Designing a nanobody against a YCII-related domain-containing protein

The target is a YCII-related domain-containing protein from Spirosomataceae, possibly a single domain of it.

Target sequence: MTQYAIIANDATDENALERRTAARTEHLENIKKLKASDNFIKAAAMLNDNGDMCGSIMLMQFEDRAAFDQYLASEAYVTQNVWGEIKVQEVKVAPI

Starting nanobody, numbered sequentially along the chain: EVQLLESGGGLVQPGGSLRLSCAASGRIFSTFTMAWFRQAPGKERELVSEINRDGIINYADSVKGRFTISRDNSKNTLYLQMNSLKPEDTAVYYCNAELKLVNSSIDYWGQGTLVTVSS

The two are predicted to dock like this:
Amino acid sequence: MTQYAIIANDATDENALERRTAARTEHLENIKKLKASDNFIKAAAMLNDNGDMCGSIMLMQFEDRAAFDQYLASEAYVTQNVWGEIKVQEVKVAPI
Amino acid sequence: EVQLLESGGGLVQPGGSLRLSCAASGRIFSTFTMAWFRQAPGKERELVSEINRDGIINYADSVKGRFTISRDNSKNTLYLQMNSLKPEDTAVYYCNAELKLVNSSIDYWGQGTLVTVSS
Repeated sequence: MTQYAIIANDATDENALERRTAARTEHLENIKKLKASDNFIKAAAMLNDNGDMCGSIMLMQFEDRAAFDQYLASEAYVTQNVWGEIKVQEVKVAPI
Repeated sequence: EVQLLESGGGLVQPGGSLRLSCAASGRIFSTFTMAWFRQAPGKERELVSEINRDGIINYADSVKGRFTISRDNSKNTLYLQMNSLKPEDTAVYYCNAELKLVNSSIDYWGQGTLVTVSS
């Protein structure tokens, strides 16, 4: 499998955190399915100086980039406009 | 899965009008930049018009004032109203959905619908 990091900043409008909160249940349900299929490694919410969630860091793995892209297009934080800027980087996760 | 399906193409006389539709499956419509591209025989595919998730619209210079892009998020449908059609508008028209990433993108394409403008 090929490993990918997502570094995503939430959208910057005043309603972005409300949308994140509304999408979170679907996001976590989808992560449970991805974990069961061995596609999910780890995730963290990014925090701003006020301690509010403002983005996501995710470590994922898929057969290839096409499979990753298919996942990303269906990601709840994408489809519900939680994330603004999204960076995808191929990575090698240390086996610790 | 994301699928895009165009319809509304056909044969029309110069000066006539057509309305193209693109039905999108999946939950991409309010997030992706939706666009129409066209490809005439022997030419490269070119952007006709786009509308991003914030509602910002761009048109190619060759179609400004004649074509109108719109979307209906409740029907997951993108439209292109084409007025004052000219023979040079003859092409296969493609629906496109793009998710921009830092230094890359994810793109979905429809199969295309043929528009012929001819006497």

All structures and binding effects described here come from computation, and none has been measured.

What happens when the nanobody's CDR3 receives the substitution L101→A? The variant is expected to be a much weaker binder than the starting design. L101 rests against the target's L72, in a helix, and I86, in a strand, whereas with alanine the complex cannot be modelled with confidence. A methyl group probably reaches too little of this hydrophobic surface to anchor the loop. The starting design remains the parent, the sequence on which the next variant is built.

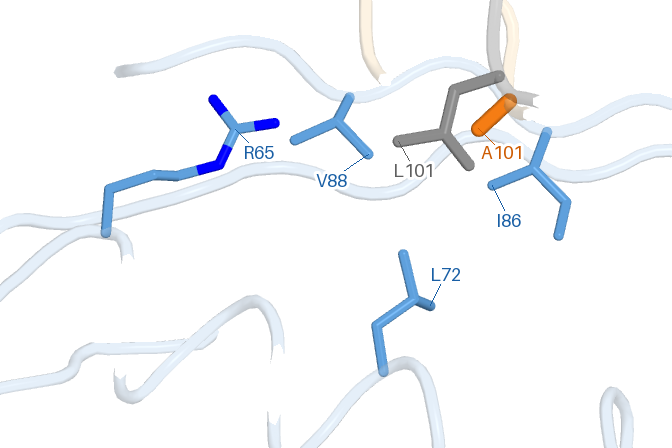
L101→A near target R65, L72, I86 and V88, with the old side chain in gray, the new one in orange and target residues in blue. Dashes in these pictures mark polar contacts in a single prediction; the text counts only contacts that most of the models share.

How does F29→V, in CDR1, fare? It is predicted to be beneficial, and this variant becomes the parent. Neither phenylalanine nor valine makes steady contact with the target, so the contacts do not explain the gain. An effect on the shape of the loop is one possibility.

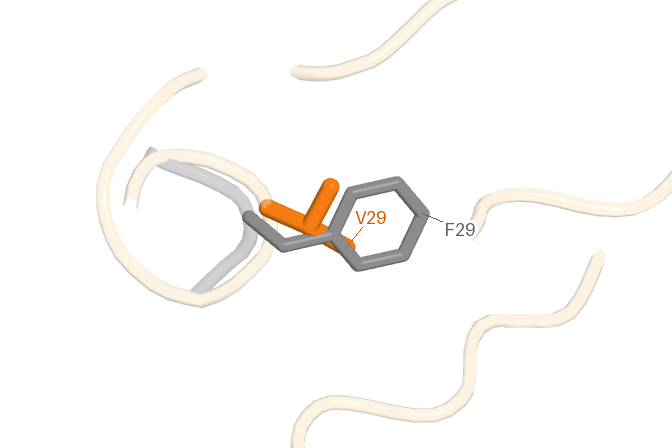
F29→V, with no target residue close enough to be drawn.

What does S104→G do in CDR3? It is predicted to be neutral, so the parent stays. The serine only grazes the target's R65, and glycine has no steady partner. Nearby, the binder's L101 trades target L72 for V88, while its N103 and Y108 gain hydrogen bonds to the backbone of target V88 and D69, respectively. These shifts bring no net advantage.

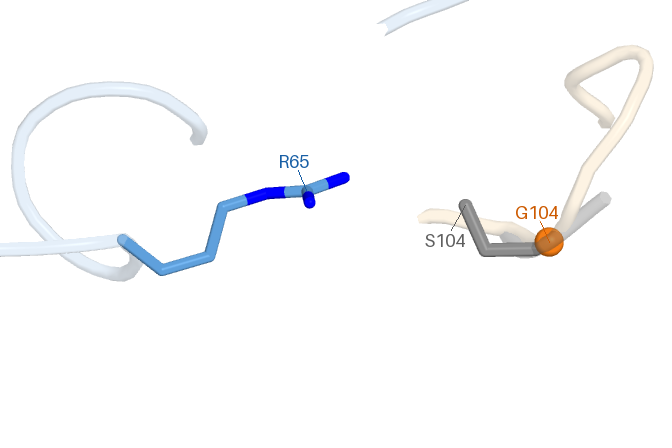
S104→G beside target R65.

And the same exchange in CDR1, S30→G? The modelled interface improves, and the substitution is carried forward alongside V29. Both residues hydrogen-bond to the target's N81 through their backbone, so the serine side chain is not needed for that bond. With the contact unchanged, the source of the gain is unclear.

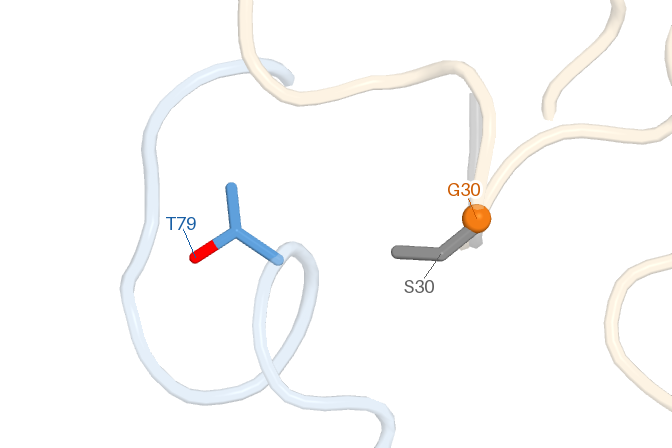
S30→G near target T79.

One position along, what is the effect of T31→H? It is predicted to be deleterious and is dropped. The threonine lies against the target's V78, T79 and N81. Histidine keeps V78 and T79 and adds a hydrogen bond to the T79 backbone, but loses N81. The ring may be too bulky where this target helix gives way to a loop, and a new hydrogen bond is no guarantee of a better design.

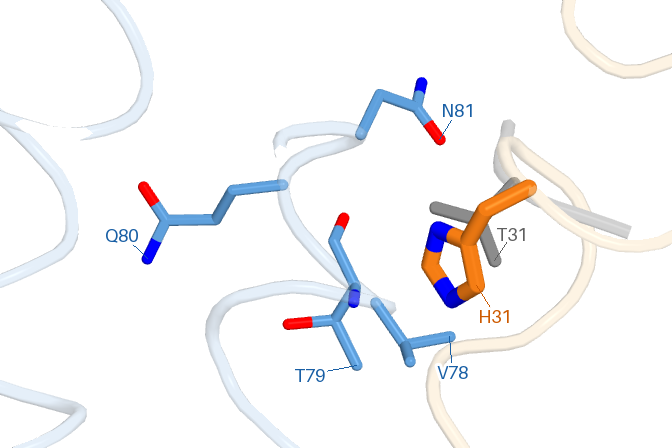
T31→H with target V78, T79, Q80 and N81.

What follows from R27→V, also in CDR1? The variant is expected to be a weaker binder, and arginine stays. R27 forms a salt bridge with the target's E26, which the short, uncharged valine cannot replace; it merely brushes target A73. The binder's I28 and T31 pick up contacts with target T79, but its G30 and T31 lose theirs with N81, and its Y108 leaves A73. The charge pair may help hold the whole loop in position.

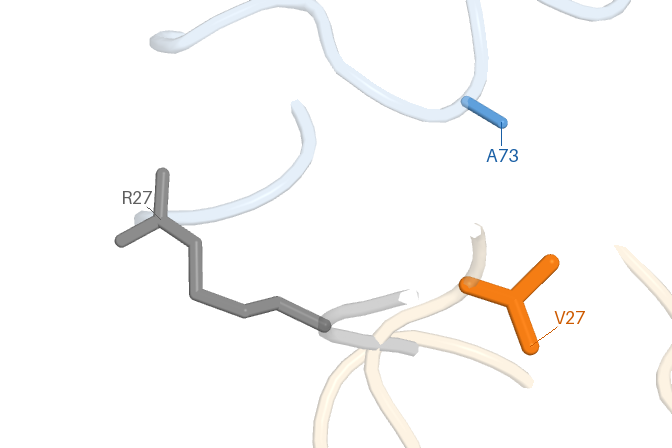
R27→V near target A73, with the old binder superimposed on the new pose.

Back in CDR3, how does I106→T compare with the parent? The modelled interface deteriorates, so the substitution is not kept. Isoleucine sits against the target's D69 and L72, while threonine hydrogen-bonds to D69 and no longer packs against L72. Elsewhere, the binder's E1 and V2 reach target Q70, and its Y108 bonds to the D69 backbone. These additions apparently do not repay the loss of nonpolar cover on the helix.

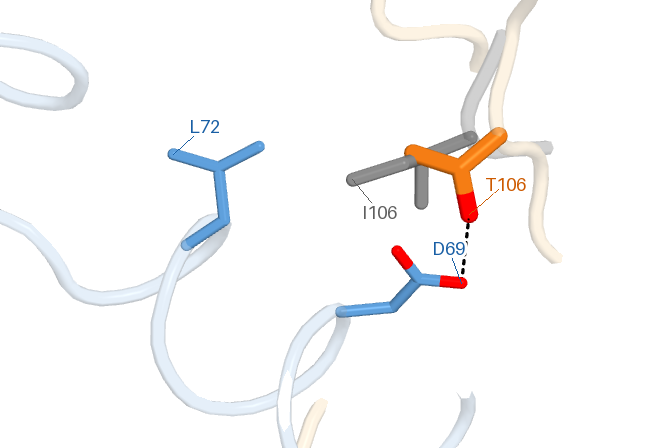
I106→T with target D69 and L72.

What about L99→F, in the same loop? It is predicted to be damaging, and leucine is retained. L99 touches the target's L72 and V78, whereas phenylalanine touches V78 and I86. The binder's L101 gains target V88 and its S104 bonds to R65, but its G30 and T31 lose N81 and its R53 loses a hydrogen bond to the W83 backbone. The larger, rigid ring seems to shift how the nanobody sits, so being hydrophobic is not enough here.

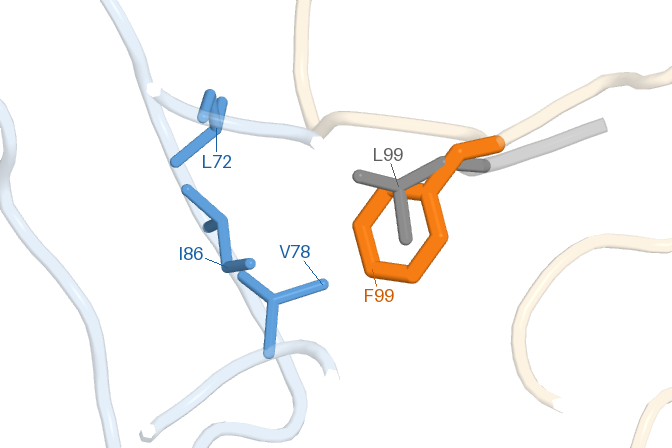
L99→F with target L72, V78 and I86.

Turning to CDR2, what does R53→W bring? This variant is expected to bind more weakly and is set aside. Arginine lies along the target's N81 and hydrogen-bonds to the backbone of W83, both in a loop. Tryptophan preserves the packing but not the bond. A long, flexible side chain tipped with hydrogen-bond donors probably reaches that backbone in a way a rigid ring cannot.

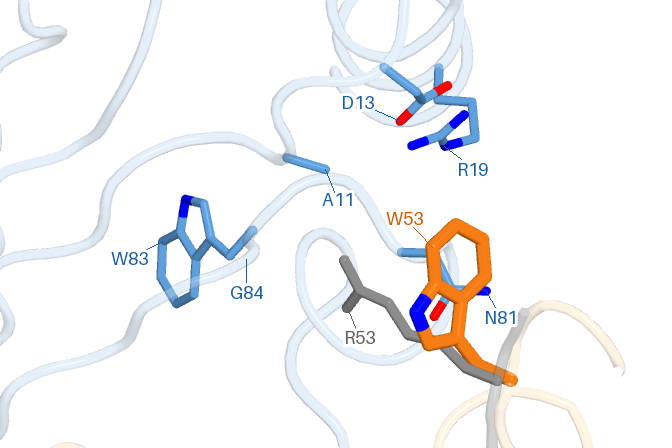
R53→W with target A11, D13, R19, N81, W83 and G84.

What is the result of Y108→L, at the end of CDR3? It is predicted to be tolerated, without an advantage that would displace the parent. Tyrosine rests on the target's A73, while leucine only skims Q70 and A73. The binder's E1 and V2 gain contacts with target Q70, and V2 also with A73, perhaps compensating. The hydrogen bonds from binder G30 to target N81 and from binder R53 to target W83 disappear too, so neither is indispensable in every setting.

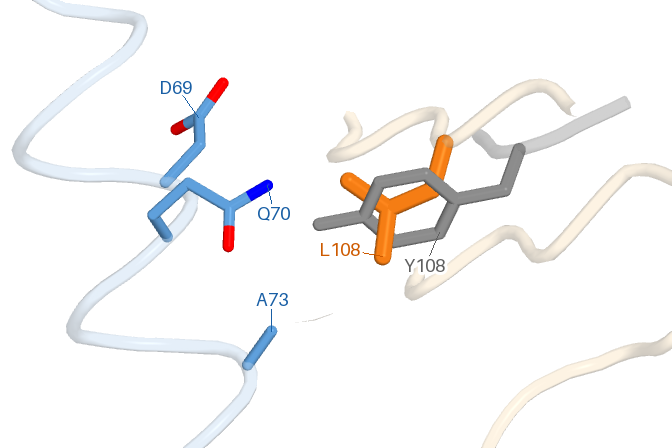
Y108→L with target D69, Q70 and A73.

How does position 106 respond to I106→L? The change is predicted to be neutral, and isoleucine remains. Leucine keeps the packing against the target's D69 and L72 and extends it to A73. Meanwhile, the binder's S104 gains a hydrogen bond to target R65, and its L99 loses V78. Set beside the threonine result, this suggests that nonpolar bulk matters more than the exact branching.

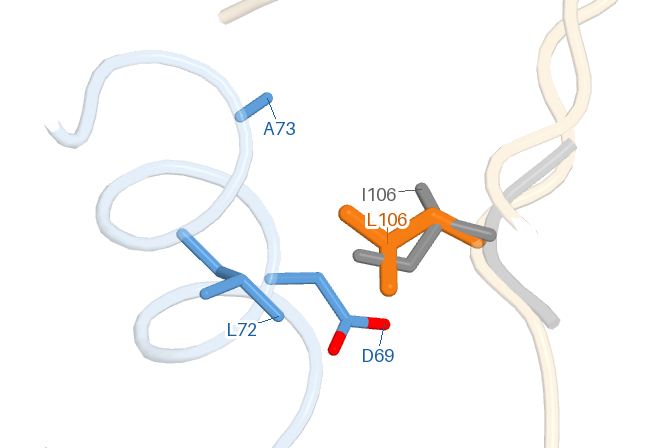
I106→L with target D69, L72 and A73.

What does I28→D do in CDR1? The modelled interface deteriorates sharply, and the parent is unchanged. Isoleucine has only a glancing contact with the target's A73, and aspartate has no steady one. The differences lie with its neighbors: binder R27 gives up its salt bridge to target E26 and lies against S74, while binder G30 and T31 lose target N81. Binder R53 gains a bond to the target's V78 backbone. The new negative charge, or the loss of a nonpolar side chain, may rearrange CDR1, so a residue can matter while hardly meeting the target.

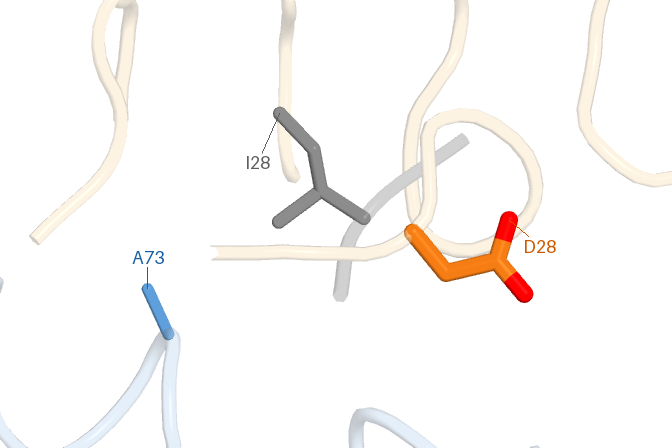
I28→D near target A73.

What if CDR3 carries I106→G? It is predicted to be severely damaging and is discarded. Glycine has no side chain to take over isoleucine's packing against the target's D69 and L72, and no reliable arrangement of the complex emerges. Added backbone flexibility may contribute, but the series of leucine, threonine and glycine fits a need for a substantial aliphatic group on this helix.

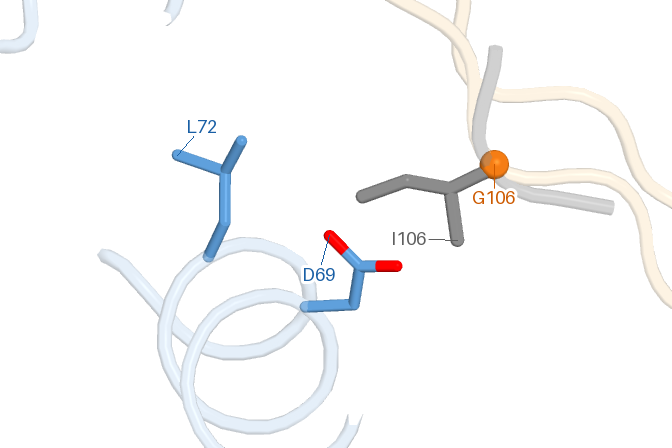
I106→G near target D69 and L72, with the variant superimposed on the parent's pose.

How does R27→E fare? It is predicted to be deleterious, so the parent again keeps its arginine. The salt bridge to the target's E26 is gone, the glutamate makes only slight contact with target T79, and the binder's T31 loses N81. Like charges may repel, but uncharged valine is also unfavorable here, so the missing positive partner for E26 is the simpler explanation for both.

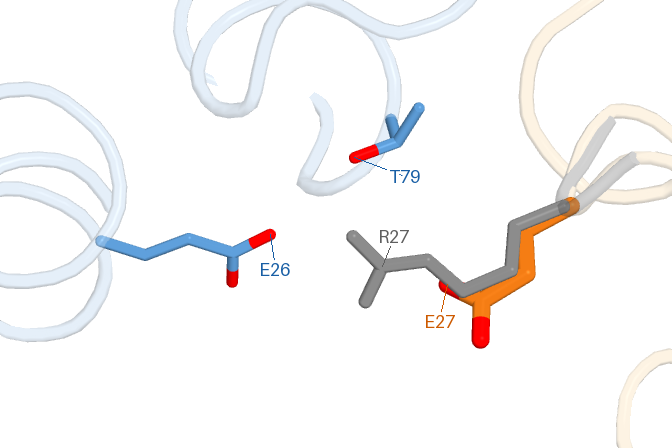
R27→E with target E26 and T79.

What comes of L101→V in CDR3? The variant is expected to be a weaker binder and is not adopted, though the penalty is smaller than with alanine. Leucine spans the target's L72 and I86, while valine contacts only the strand, at I86, K87 and V88. Losing L72 may not be the whole reason, since that contact also lapses in the neutral S104→G variant. Leucine's greater size probably fills the space between helix and strand better than either shorter residue.

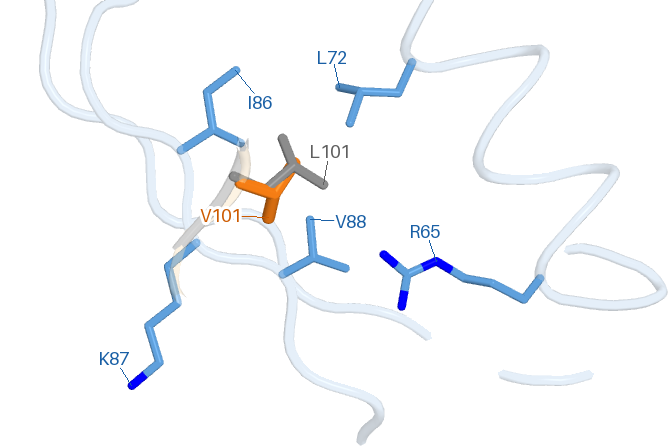
L101→V with target R65, L72, I86, K87 and V88.

Returning to CDR1, what is the effect of T31→S? It is predicted to be advantageous, and this variant becomes the parent, now carrying V29, G30 and S31. Threonine touches the target's V78, T79 and N81, while serine touches only T79, so added contact cannot explain the gain. Together with the histidine result, this suggests a tight spot where a smaller side chain lets the loop settle more comfortably.

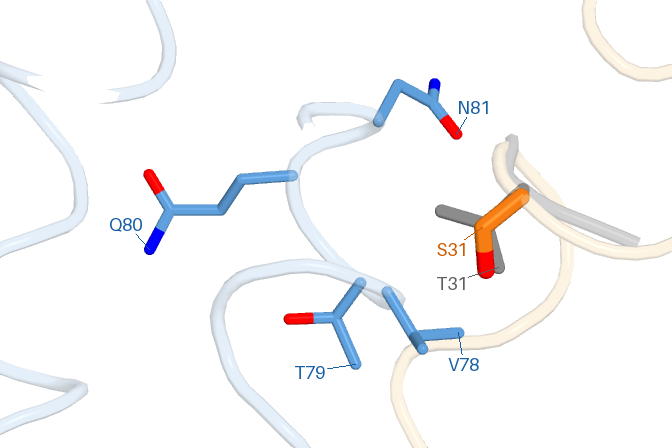
T31→S with target V78, T79, Q80 and N81.

On this parent, what does R53→E do in CDR2? The modelled interface deteriorates, and arginine is kept. Glutamate loses the hydrogen bond to the target's W83 backbone and retains only a faint contact with N81. It is shorter than arginine, and its carboxylate cannot donate a hydrogen bond to a backbone carbonyl. As with tryptophan, the likely shortfall is arginine's combination of reach and donor groups.

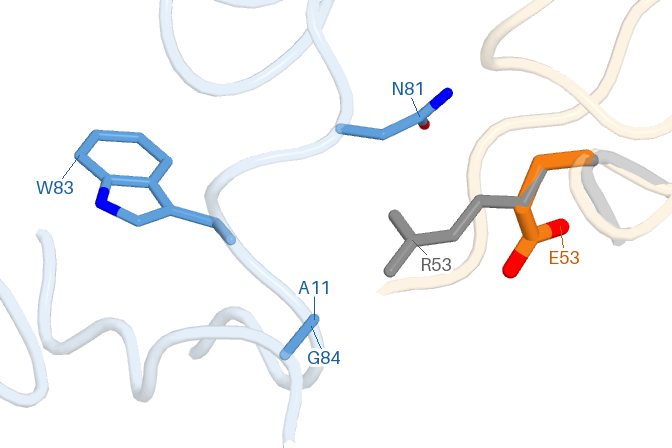
R53→E with target A11, N81, W83 and G84.

What happens when S104→G is made with G30 and S31 in place? It is again predicted to be neutral, and serine stays. The marginal contact with the target's R65 vanishes. The binder's L99 gains target I86, its N103 bonds to the V88 backbone, and its L101 loses L72. A matching outcome in both backgrounds suggests that this serine contributes little.

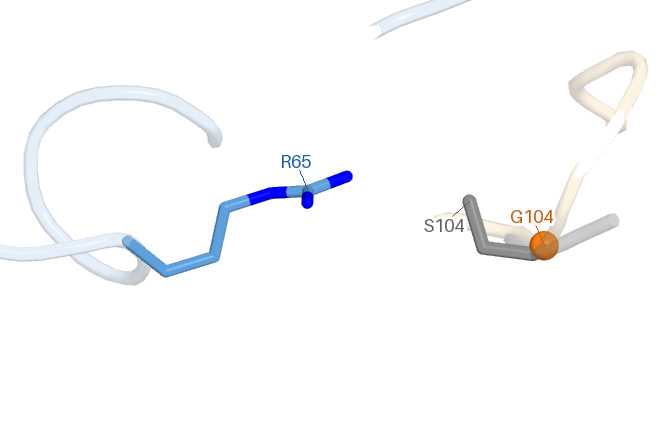
S104→G in the S31 parent, beside target R65.

And what of G30→H in CDR1? It is predicted to be tolerated but no better, so glycine is retained. Histidine makes the same backbone hydrogen bond to the target's N81. Because so much larger a residue does about as well, the earlier gain from glycine is unlikely to be a simple matter of making room.

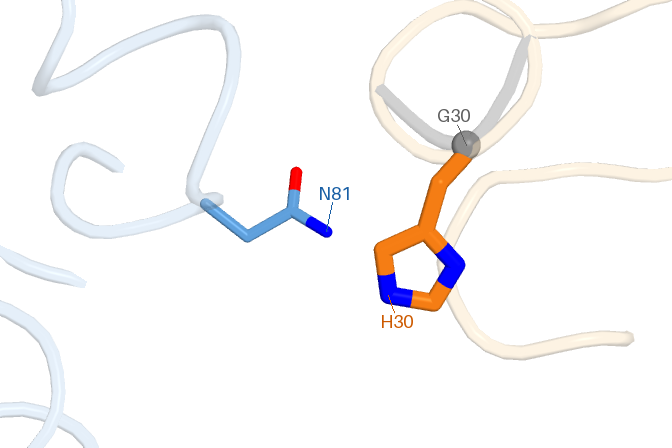
G30→H beside target N81.

The best design overall is therefore F29→V/S30→G/T31→S. It is expected to be a much stronger binder than the starting nanobody, and its interface is modelled with confidence. All its substitutions lie in CDR1, and none adds an obvious new side-chain interaction with the target.

Final sequence: EVQLLESGGGLVQPGGSLRLSCAASGRIVGSFTMAWFRQAPGKERELVSEINRDGIINYADSVKGRFTISRDNSKNTLYLQMNSLKPEDTAVYYCNAELKLVNSSIDYWGQGTLVTVSS

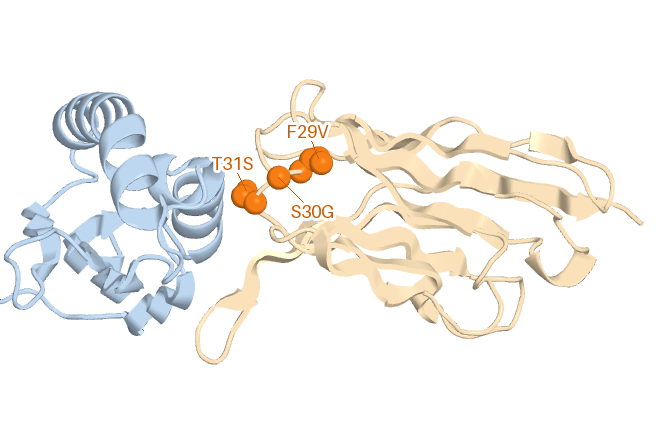
The final complex, with the target in pale blue, the binder in pale orange and the side chains that differ from the start as orange spheres.

What, then, does this target want from a binder? The predictions favor aliphatic CDR3 side chains of the right size on the hydrophobic surface formed by target L72, V78 and I86. That means leucine at binder position 101, leucine rather than phenylalanine at 99, and isoleucine or leucine at 106, where the side chain also lies against target D69. Shortening 101 or 106 is unfavorable, even when a hydrogen bond is gained. The binder's V102 pairs backbone to backbone with target I86, and its F32 rests on A73, but neither is varied, so their preferences are unknown.

Around this core, the predictions favor arginine at binder position 27 for the salt bridge to target E26, and at 53 for N81 and the W83 backbone. Acidic replacements are best avoided at both, as are valine at 27 and tryptophan at 53. The rest of CDR1 does best with a small serine at 31 against target T79, valine at 29, and isoleucine rather than aspartate at 28. Position 30 meets target N81 through its backbone and takes glycine or histidine, while 104 and 108 accept the replacements tried. Throughout, the predictions favor side chains that fit their place over those that simply add contacts.